The surface this nanobody covered, on an SseB protein N-terminal domain-containing protein from Acinetobacter, combined nonpolar side chains on strands and a helix with loops offering exposed backbone and acidic groups. No laboratory measurement was made, and every structure and outcome was a computer prediction. Residues are numbered sequentially along each chain, not by an antibody scheme.

Target sequence: MQNQKLELLFSKTSQQPELFSEFLNQLLISDVFCIGDDSDQSNVYFQMLETPEGEQAIPFFLSLDTLRSSFGDDLDYFIMSARDFFEMTKGAVLLLNPASDYMKEFAPDEIEFLLSLGLS

Starting nanobody: QVQLVESGGGLVQVGGSLRLSCVVSGSVERLNTMGWYRQAPGKRREMVADILPGGFTNYAGSVKGRFTISRDNAKKTSYLQMNNVKPEDTGVYYCRLLNGGAYWGQGTQVTVSS

Predicted complex (target, then binder):
Amino acid sequence: MQNQKLELLFSKTSQQPELFSEFLNQLLISDVFCIGDDSDQSNVYFQMLETPEGEQAIPFFLSLDTLRSSFGDDLDYFIMSARDFFEMTKGAVLLLNPASDYMKEFAPDEIEFLLSLGLS
Amino acid sequence: QVQLVESGGGLVQVGGSLRLSCVVSGSVERLNTMGWYRQAPGKRREMVADILPGGFTNYAGSVKGRFTISRDNAKKTSYLQMNNVKPEDTGVYYCRLLNGGAYWGQGTQVTVSS
């Protein structure tokens, strides 16, 4: 429910870039969907994707429906706060909704920069 | 009507190479994630590789570095290049397309002989 509104807001940012600050603020108080295994909280596993250039990137999703449309119904997933996700994945390239029309790639520097703006 | 047809399976010697192809036919609005799965006798079907529309890929640990998935969107085709094959790679290989649901091919047999 809350993430449906977040996905709609995200989808508008490509046409209305001024909405991205609002999107980021809402994302930071939201949960995200991840592929992997969080059964051991001291050693969470995040599934990686390889970019066309051969670099590693971590996918995350704003909703279960988007995750399932990208990877199917049979993959293990888990949910965590976006803040925790960004902390645990520092240094990685991140892919928001990677198979959707509104996919966004975040470079490591970009995430840290965006967080500095949202925390001020 | 969406159909997936695999080809390229067969017998290959340990350490050899084989290339599988999967052609998607029928009306699809957008080709989303394409993938390859395999099933050995007595085992569950397992993911081998996925490739997203933007070219991002994912591999099972057992095949990483040996297999390469690719796609040609204009030809509606995915490919699985299998190098340095091992006996445990033996099985039926299925291609999969995600497009509002999962579509599967009929499978192609790969047999790795010593």

In the starting model, CDR2 made most of the contacts. Its F56 lay against target L49, T51, P52, L95 and M103, and its L52 against target F71, P98 and A99. CDR1 hydrogen-bonded to the backbone of target S70 and A99, while CDR3 reached target F71 and G72. This sequence served as the first working design, the best so far, on which each variant was built and against which it was judged.

The first variant combined F to E at position 56 with T to Y at position 57. Its predicted interface was far worse, and no reliable pose emerged. In CDR2, F56 had covered a largely nonpolar patch, while the T57 backbone bonded to that of target E50. Burying a charge in that patch was probably costly, though the tyrosine may have contributed.

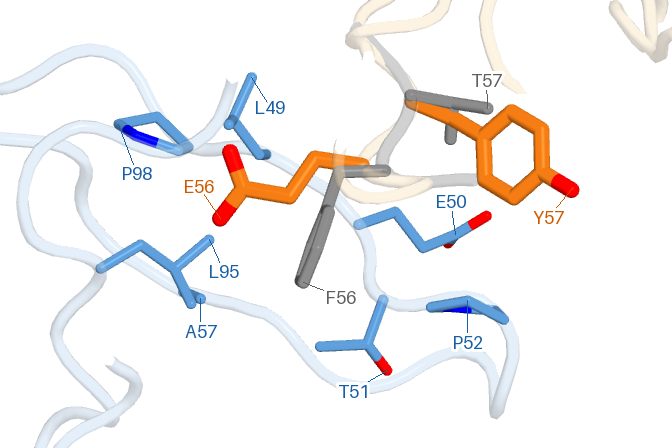
F to E at position 56 and T to Y at position 57, overlaid on the earlier pose near target L49, E50 and L95, with old side chains gray, new ones orange and target residues blue. Here and below, any dashes link polar atoms that lie close in one sampled model; some don't hold up in repeat predictions, and the text doesn't count them.

With L to D at position 98, in CDR3, predicted association was disfavored. The leucine had rested on target F71 and G72, and the aspartate variant could not be placed with confidence. A short, charged side chain was likely a poor partner for an aromatic ring.

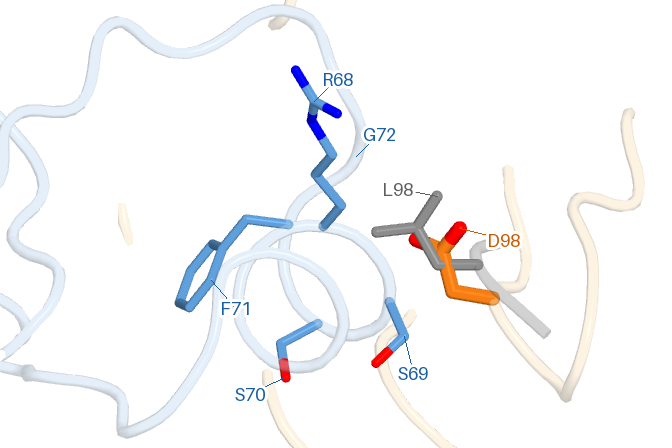
L to D at position 98, beside target F71 and G72.

Once G to N at position 54 and F to W at position 56 were made, the modelled interaction stayed about the same. N54 grazed target M103, where glycine had grazed P52. W56 kept target L49, T51 and L95 but traded P52 and M103 for E50, Q56 and A57. Binder R45 and K64 gained salt bridges to target D74 and E50. The patch apparently accommodated a larger ring, but the variant was not kept.

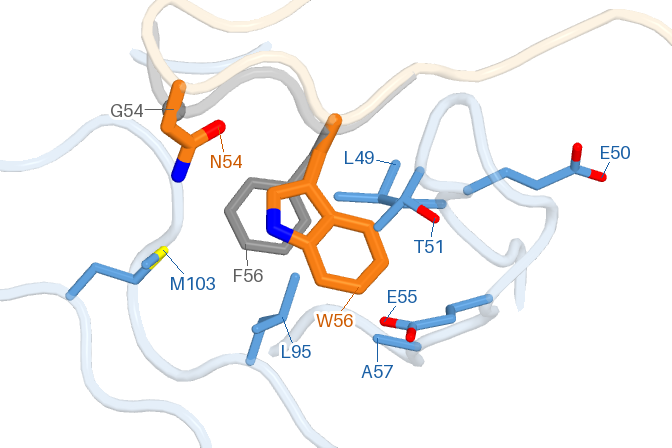
F to W at position 56 and G to N at position 54, with target L49, T51, L95 and M103.

For N to Y at position 58, in CDR2, predicted affinity was essentially unchanged. Tyrosine preserved the hydrogen bond and packing with target Q47 while exchanging L49 for L75. One leucine contact seemed as good as the other, and the working design stayed as it was.

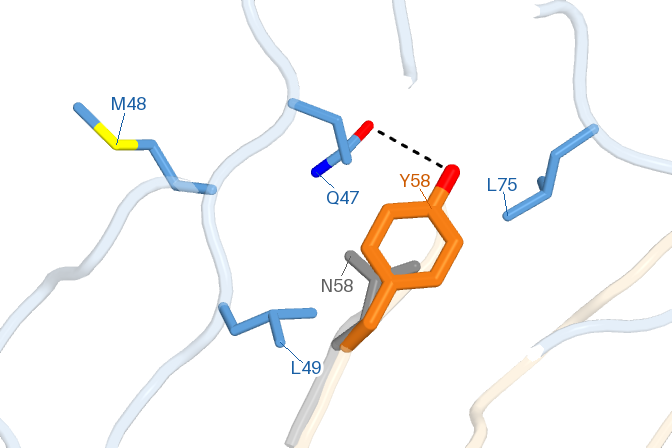
N to Y at position 58, among target Q47, L49 and L75.

Pairing P to F at position 53 with G to A at position 55 gave a much poorer predicted interface, with no dependable pose. P53 had packed against target A99, and G55 had only brushed E50, T51 and P52. Proline and glycine often shape tight turns, so replacing both may have distorted CDR2.

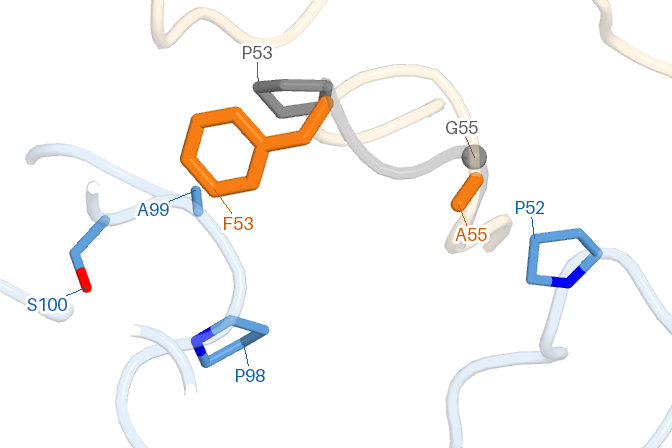
P to F at position 53 and G to A at position 55, overlaid on the earlier pose near target P52 and A99.

For the binder carrying T to R at position 33, N to P at position 58 and R to W at position 96, predicted association was strongly disfavored. No trustworthy pose remained. T33 had bonded to the target S70 backbone and N58 to Q47, while R96 in CDR3 had skimmed F71 and G72. Crowding at 33 or backbone strain from proline could each have been responsible.

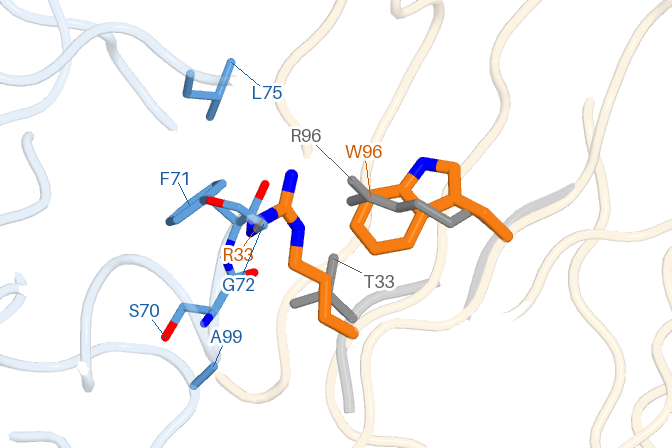
T to R at position 33 and R to W at position 96, overlaid on the earlier pose near target S70, F71 and G72.

After T to S at position 57, N to D at position 58 and R to Q at position 96, the modelled interaction was severely undermined and the pose uncertain. Serine could in principle have kept the backbone bond to target E50. Aspartate, however, brought negative charge toward target L49 and near the acidic E50, a plausible liability that this variant did not isolate.

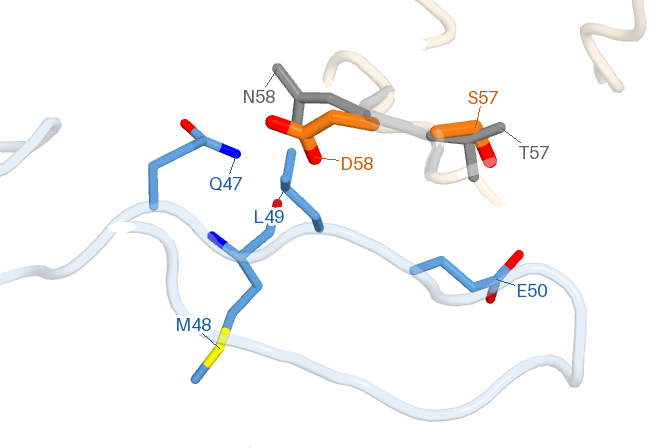
N to D at position 58 and T to S at position 57, overlaid on the earlier pose along target Q47 to E50.

The mutations N to R at position 32, T to A at position 57 and N to I at position 58 improved predicted affinity. In CDR1, R32 hydrogen-bonded to the backbone of target A99, which asparagine had hardly reached. A57 retained the backbone bond to target E50. I58 gave up the hydrogen bond to target Q47 but packed against Q47, L49 and now F71, suggesting a better match to a nonpolar site. Binder Y37, D50 and Y59 also gained contacts with target D74, F71 and E50, respectively. All three mutations entered the working design.

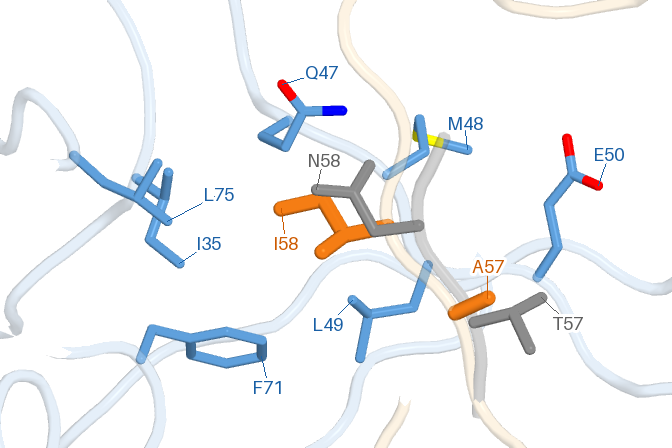
N to I at position 58 and T to A at position 57, with target Q47, L49, E50 and F71.

Combining D to W at position 50, L to P at position 52 and G to D at position 55, all in CDR2, made the predicted interface far worse. The complex had no convincing arrangement. D50 and L52 had both met target F71, with L52 also covering P98 and A99. A bulky ring, a restrictive proline and the loss of glycine could each have disturbed that fit.

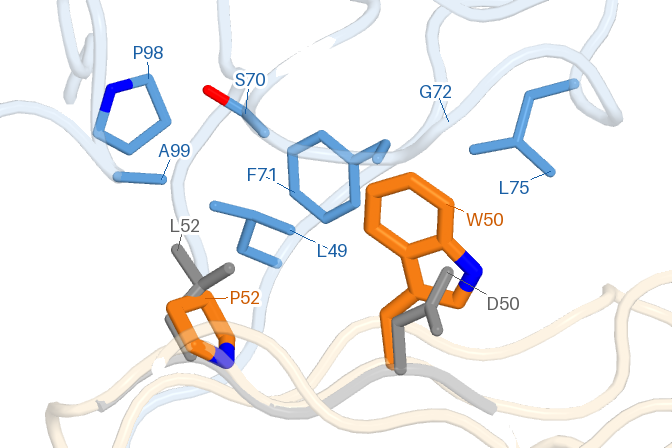
L to P at position 52 and D to W at position 50, overlaid on the earlier pose around target F71, P98 and A99.

With R to M at position 32 and I to W at position 58, predicted association was less favorable. Methionine touched target A99 but lost the hydrogen bond. Tryptophan kept target L49 and F71 but not Q47, and binder Y37 and D50 lost their packing on target D74 and F71. The larger ring may have pushed those neighbors away, though the missing bond could also have mattered.

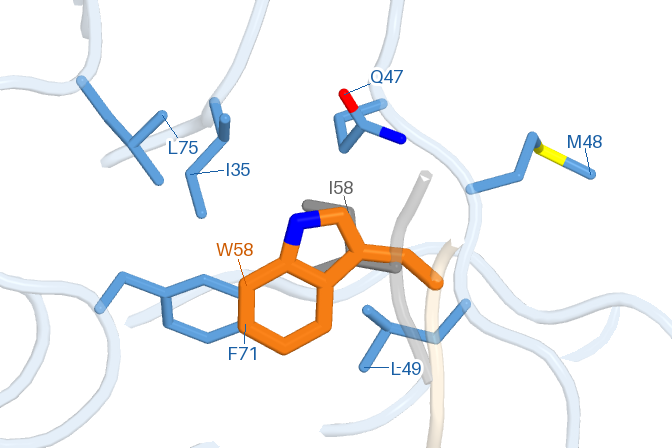
I to W at position 58, near target Q47, L49 and F71.

Once I to N at position 58 restored the original residue, the modelled interaction was greatly weakened, with no reliable pose. This single mutation showed that the working design depended on isoleucine, presumably for its nonpolar contact with target L49 and F71. Asparagine had been tolerated at the start, so its effect evidently depended on the accompanying residues.

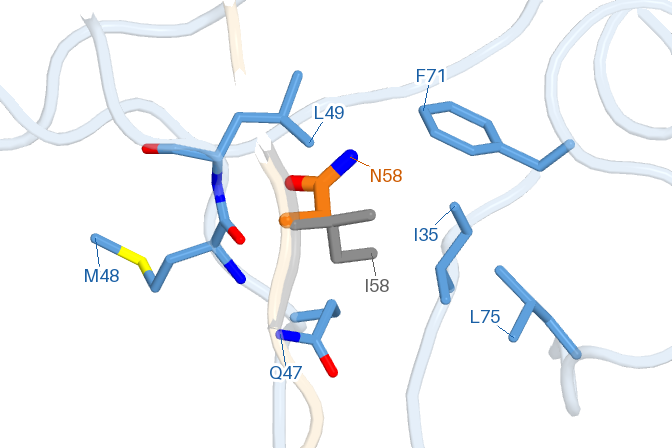
I to N at position 58, overlaid on the earlier pose near target Q47, L49 and F71.

For I to D at position 58 with R to H at position 96, predicted affinity fell sharply and the binder could not be confidently positioned. R96 had made only glancing contact with target F71 and G72. Charge in place of the isoleucine packing was a likely cause, although both variants containing D58 had also changed position 96.

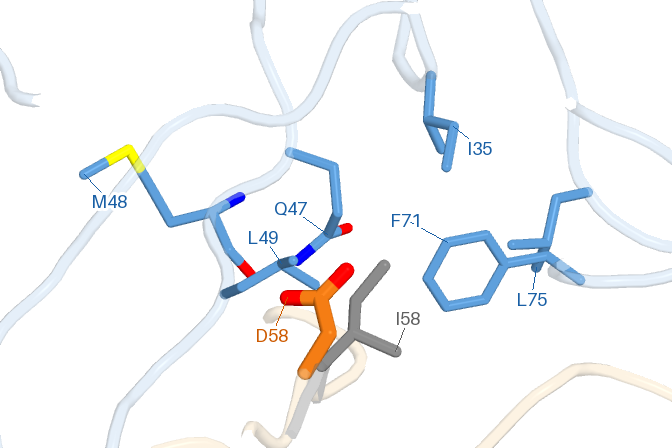
I to D at position 58, overlaid on the earlier pose beside target L49 and F71.

Together, G to N at position 54 and L to I at position 98 gave a far better predicted interface. N54 lightly touched target P52 and P98, where glycine had no steady contact, and I98 met the same F71 and G72 as leucine. These contacts did not explain so large a gain. N54 had appeared earlier in a neutral pair, but neither mutation was tested alone. Both were carried forward.

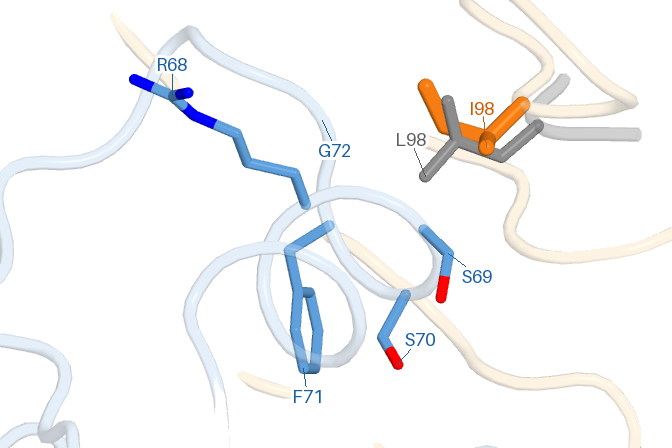
L to I at position 98, beside target F71 and G72.

For the binder carrying G to E at position 55 and F to Y at position 56, predicted association was disfavored. E55 packed on target P52, which glycine had only brushed, while Y56 exchanged P52 and M103 for E50 and A57. Binder K64 swapped a hydrogen bond with target Q56 for a salt bridge with E50, and binder R32 gained a bond to the target A99 backbone. Tryptophan had shifted similarly in a neutral variant, so the new hydroxyl or the glycine replacement was the likelier problem.

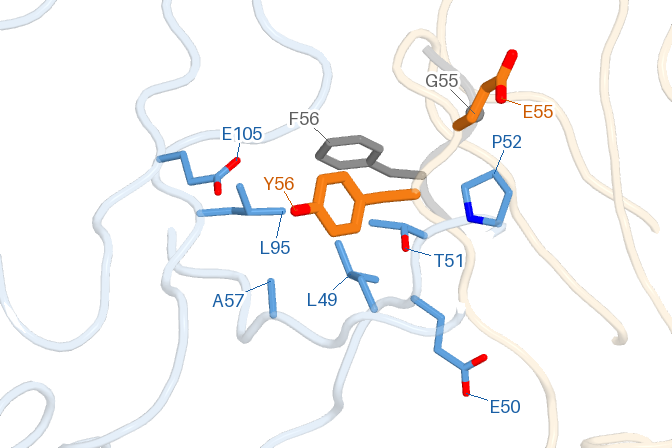
F to Y at position 56 and G to E at position 55, with target L49, E50, P52 and L95.

After T to Y at position 33 and Y to F at position 59, the modelled interaction was badly undermined, leaving no credible pose. Y59 in CDR2 had packed on target E50 and bonded to Q47 through its own backbone, both of which phenylalanine could in principle do. Suspicion therefore fell on the large ring replacing threonine against target S70.

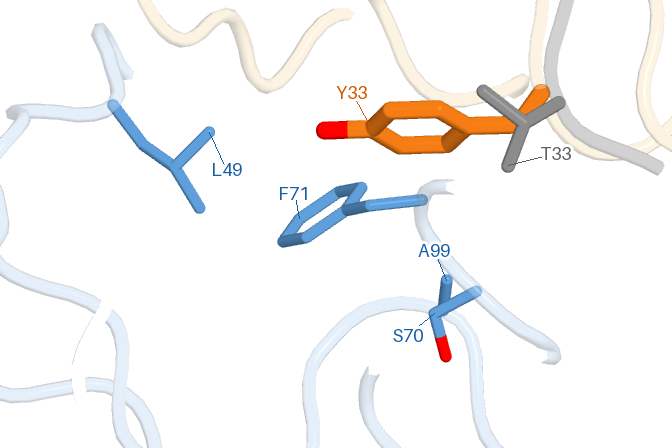
T to Y at position 33, near target S70 and F71.

With T to S at position 33 alone, predicted affinity improved. Serine kept the hydrogen bond to the target S70 backbone, added a backbone-to-backbone bond there and packed on F71. Binder L52 reached target S70 and binder R32 bonded to the target A99 backbone, although binder R96 lost a salt bridge to target D74. Removing a methyl group apparently let CDR1 settle closer, and S33 joined the working design.

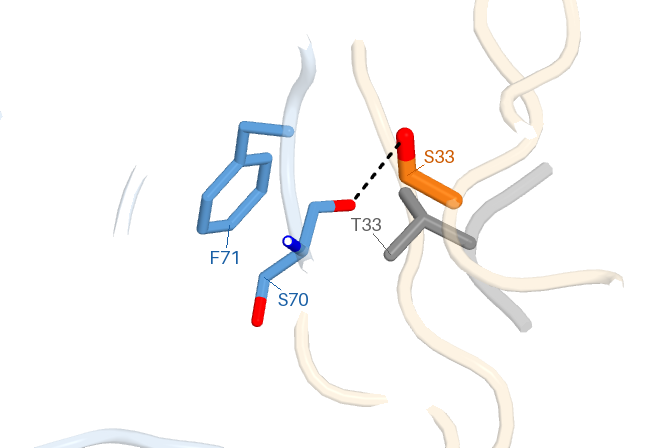
T to S at position 33, against target S70 and F71.

The combination of R to Y at position 32, G to E at position 55 and F to I at position 56 gave a far worse predicted interface. Y32 kept the contacts with target S70 and A99 and added S69, and E55 packed on P52. I56, however, held only target L49 and M103, losing T51, P52 and L95. Binder S33 lost its backbone-to-backbone bond and its packing on target F71, and binder L52 left target S70. Isoleucine probably covered the patch too sparsely, though the other mutations may have shared the cost.

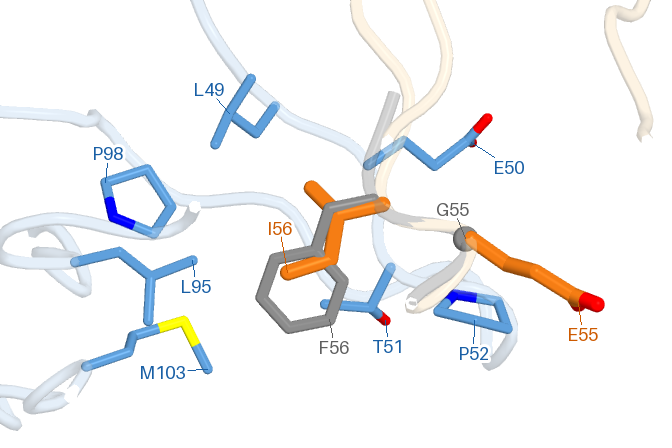
F to I at position 56 and G to E at position 55, with target L49, T51, P52, L95 and M103.

With I to V at position 58, predicted association was less favorable. Valine touched the same target residues, Q47, L49 and F71, so the contacts alone did not explain the decline. Being one carbon smaller, it may have filled the space less snugly.

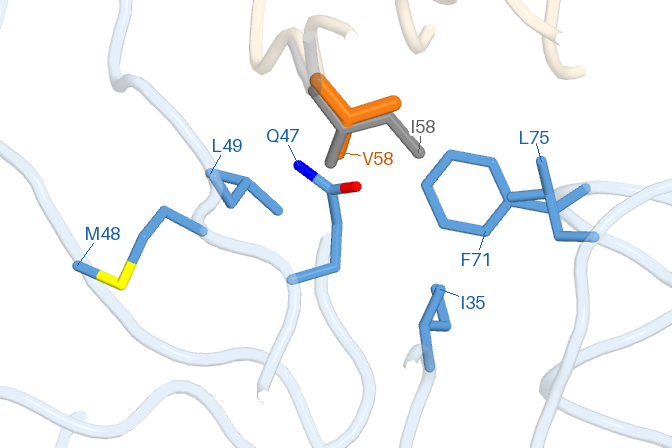
I to V at position 58, among target Q47, L49 and F71.

The best design overall was the one that introduced S33, which also carried R32, N54, A57, I58 and I98. It had a confidently modelled interface and was predicted to bind far better than the starting nanobody.

Final nanobody: QVQLVESGGGLVQVGGSLRLSCVVSGSVERLRSMGWYRQAPGKRREMVADILPNGFAIYAGSVKGRFTISRDNAKKTSYLQMNNVKPEDTGVYYCRLINGGAYWGQGTQVTVSS

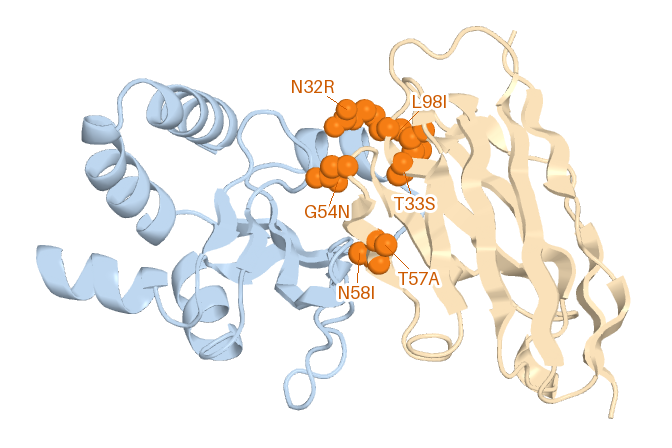
The whole final complex, with the target pale blue, the binder pale orange and the side chains that differ from the start as orange spheres.

On this target, the predictions favored nonpolar packing flanked by hydrogen bonds to exposed backbone. Binder position 56 was best served by an aromatic ring over target L49, T51, P52, L95 and M103: phenylalanine was retained, and tryptophan appeared tolerable. Position 58 favored isoleucine against target Q47, L49 and F71, over both valine and asparagine. L52 and a branched nonpolar residue at 98 completed the packing around target F71.

Among the polar contacts, the predictions favored a small hydroxyl side chain at 33 against target S70, with serine ahead of threonine. The best design also had a hydrogen-bond donor at 32 for target A99, asparagine at 54, and backbone bonds from 57 and 59 to target E50 and Q47, though their separate contributions were unresolved. The models argued against an acidic residue at 98 and, on evidence from combined mutations only, against acids at 56 or 58, bulk at 33, and replacing P53, G55 or R96.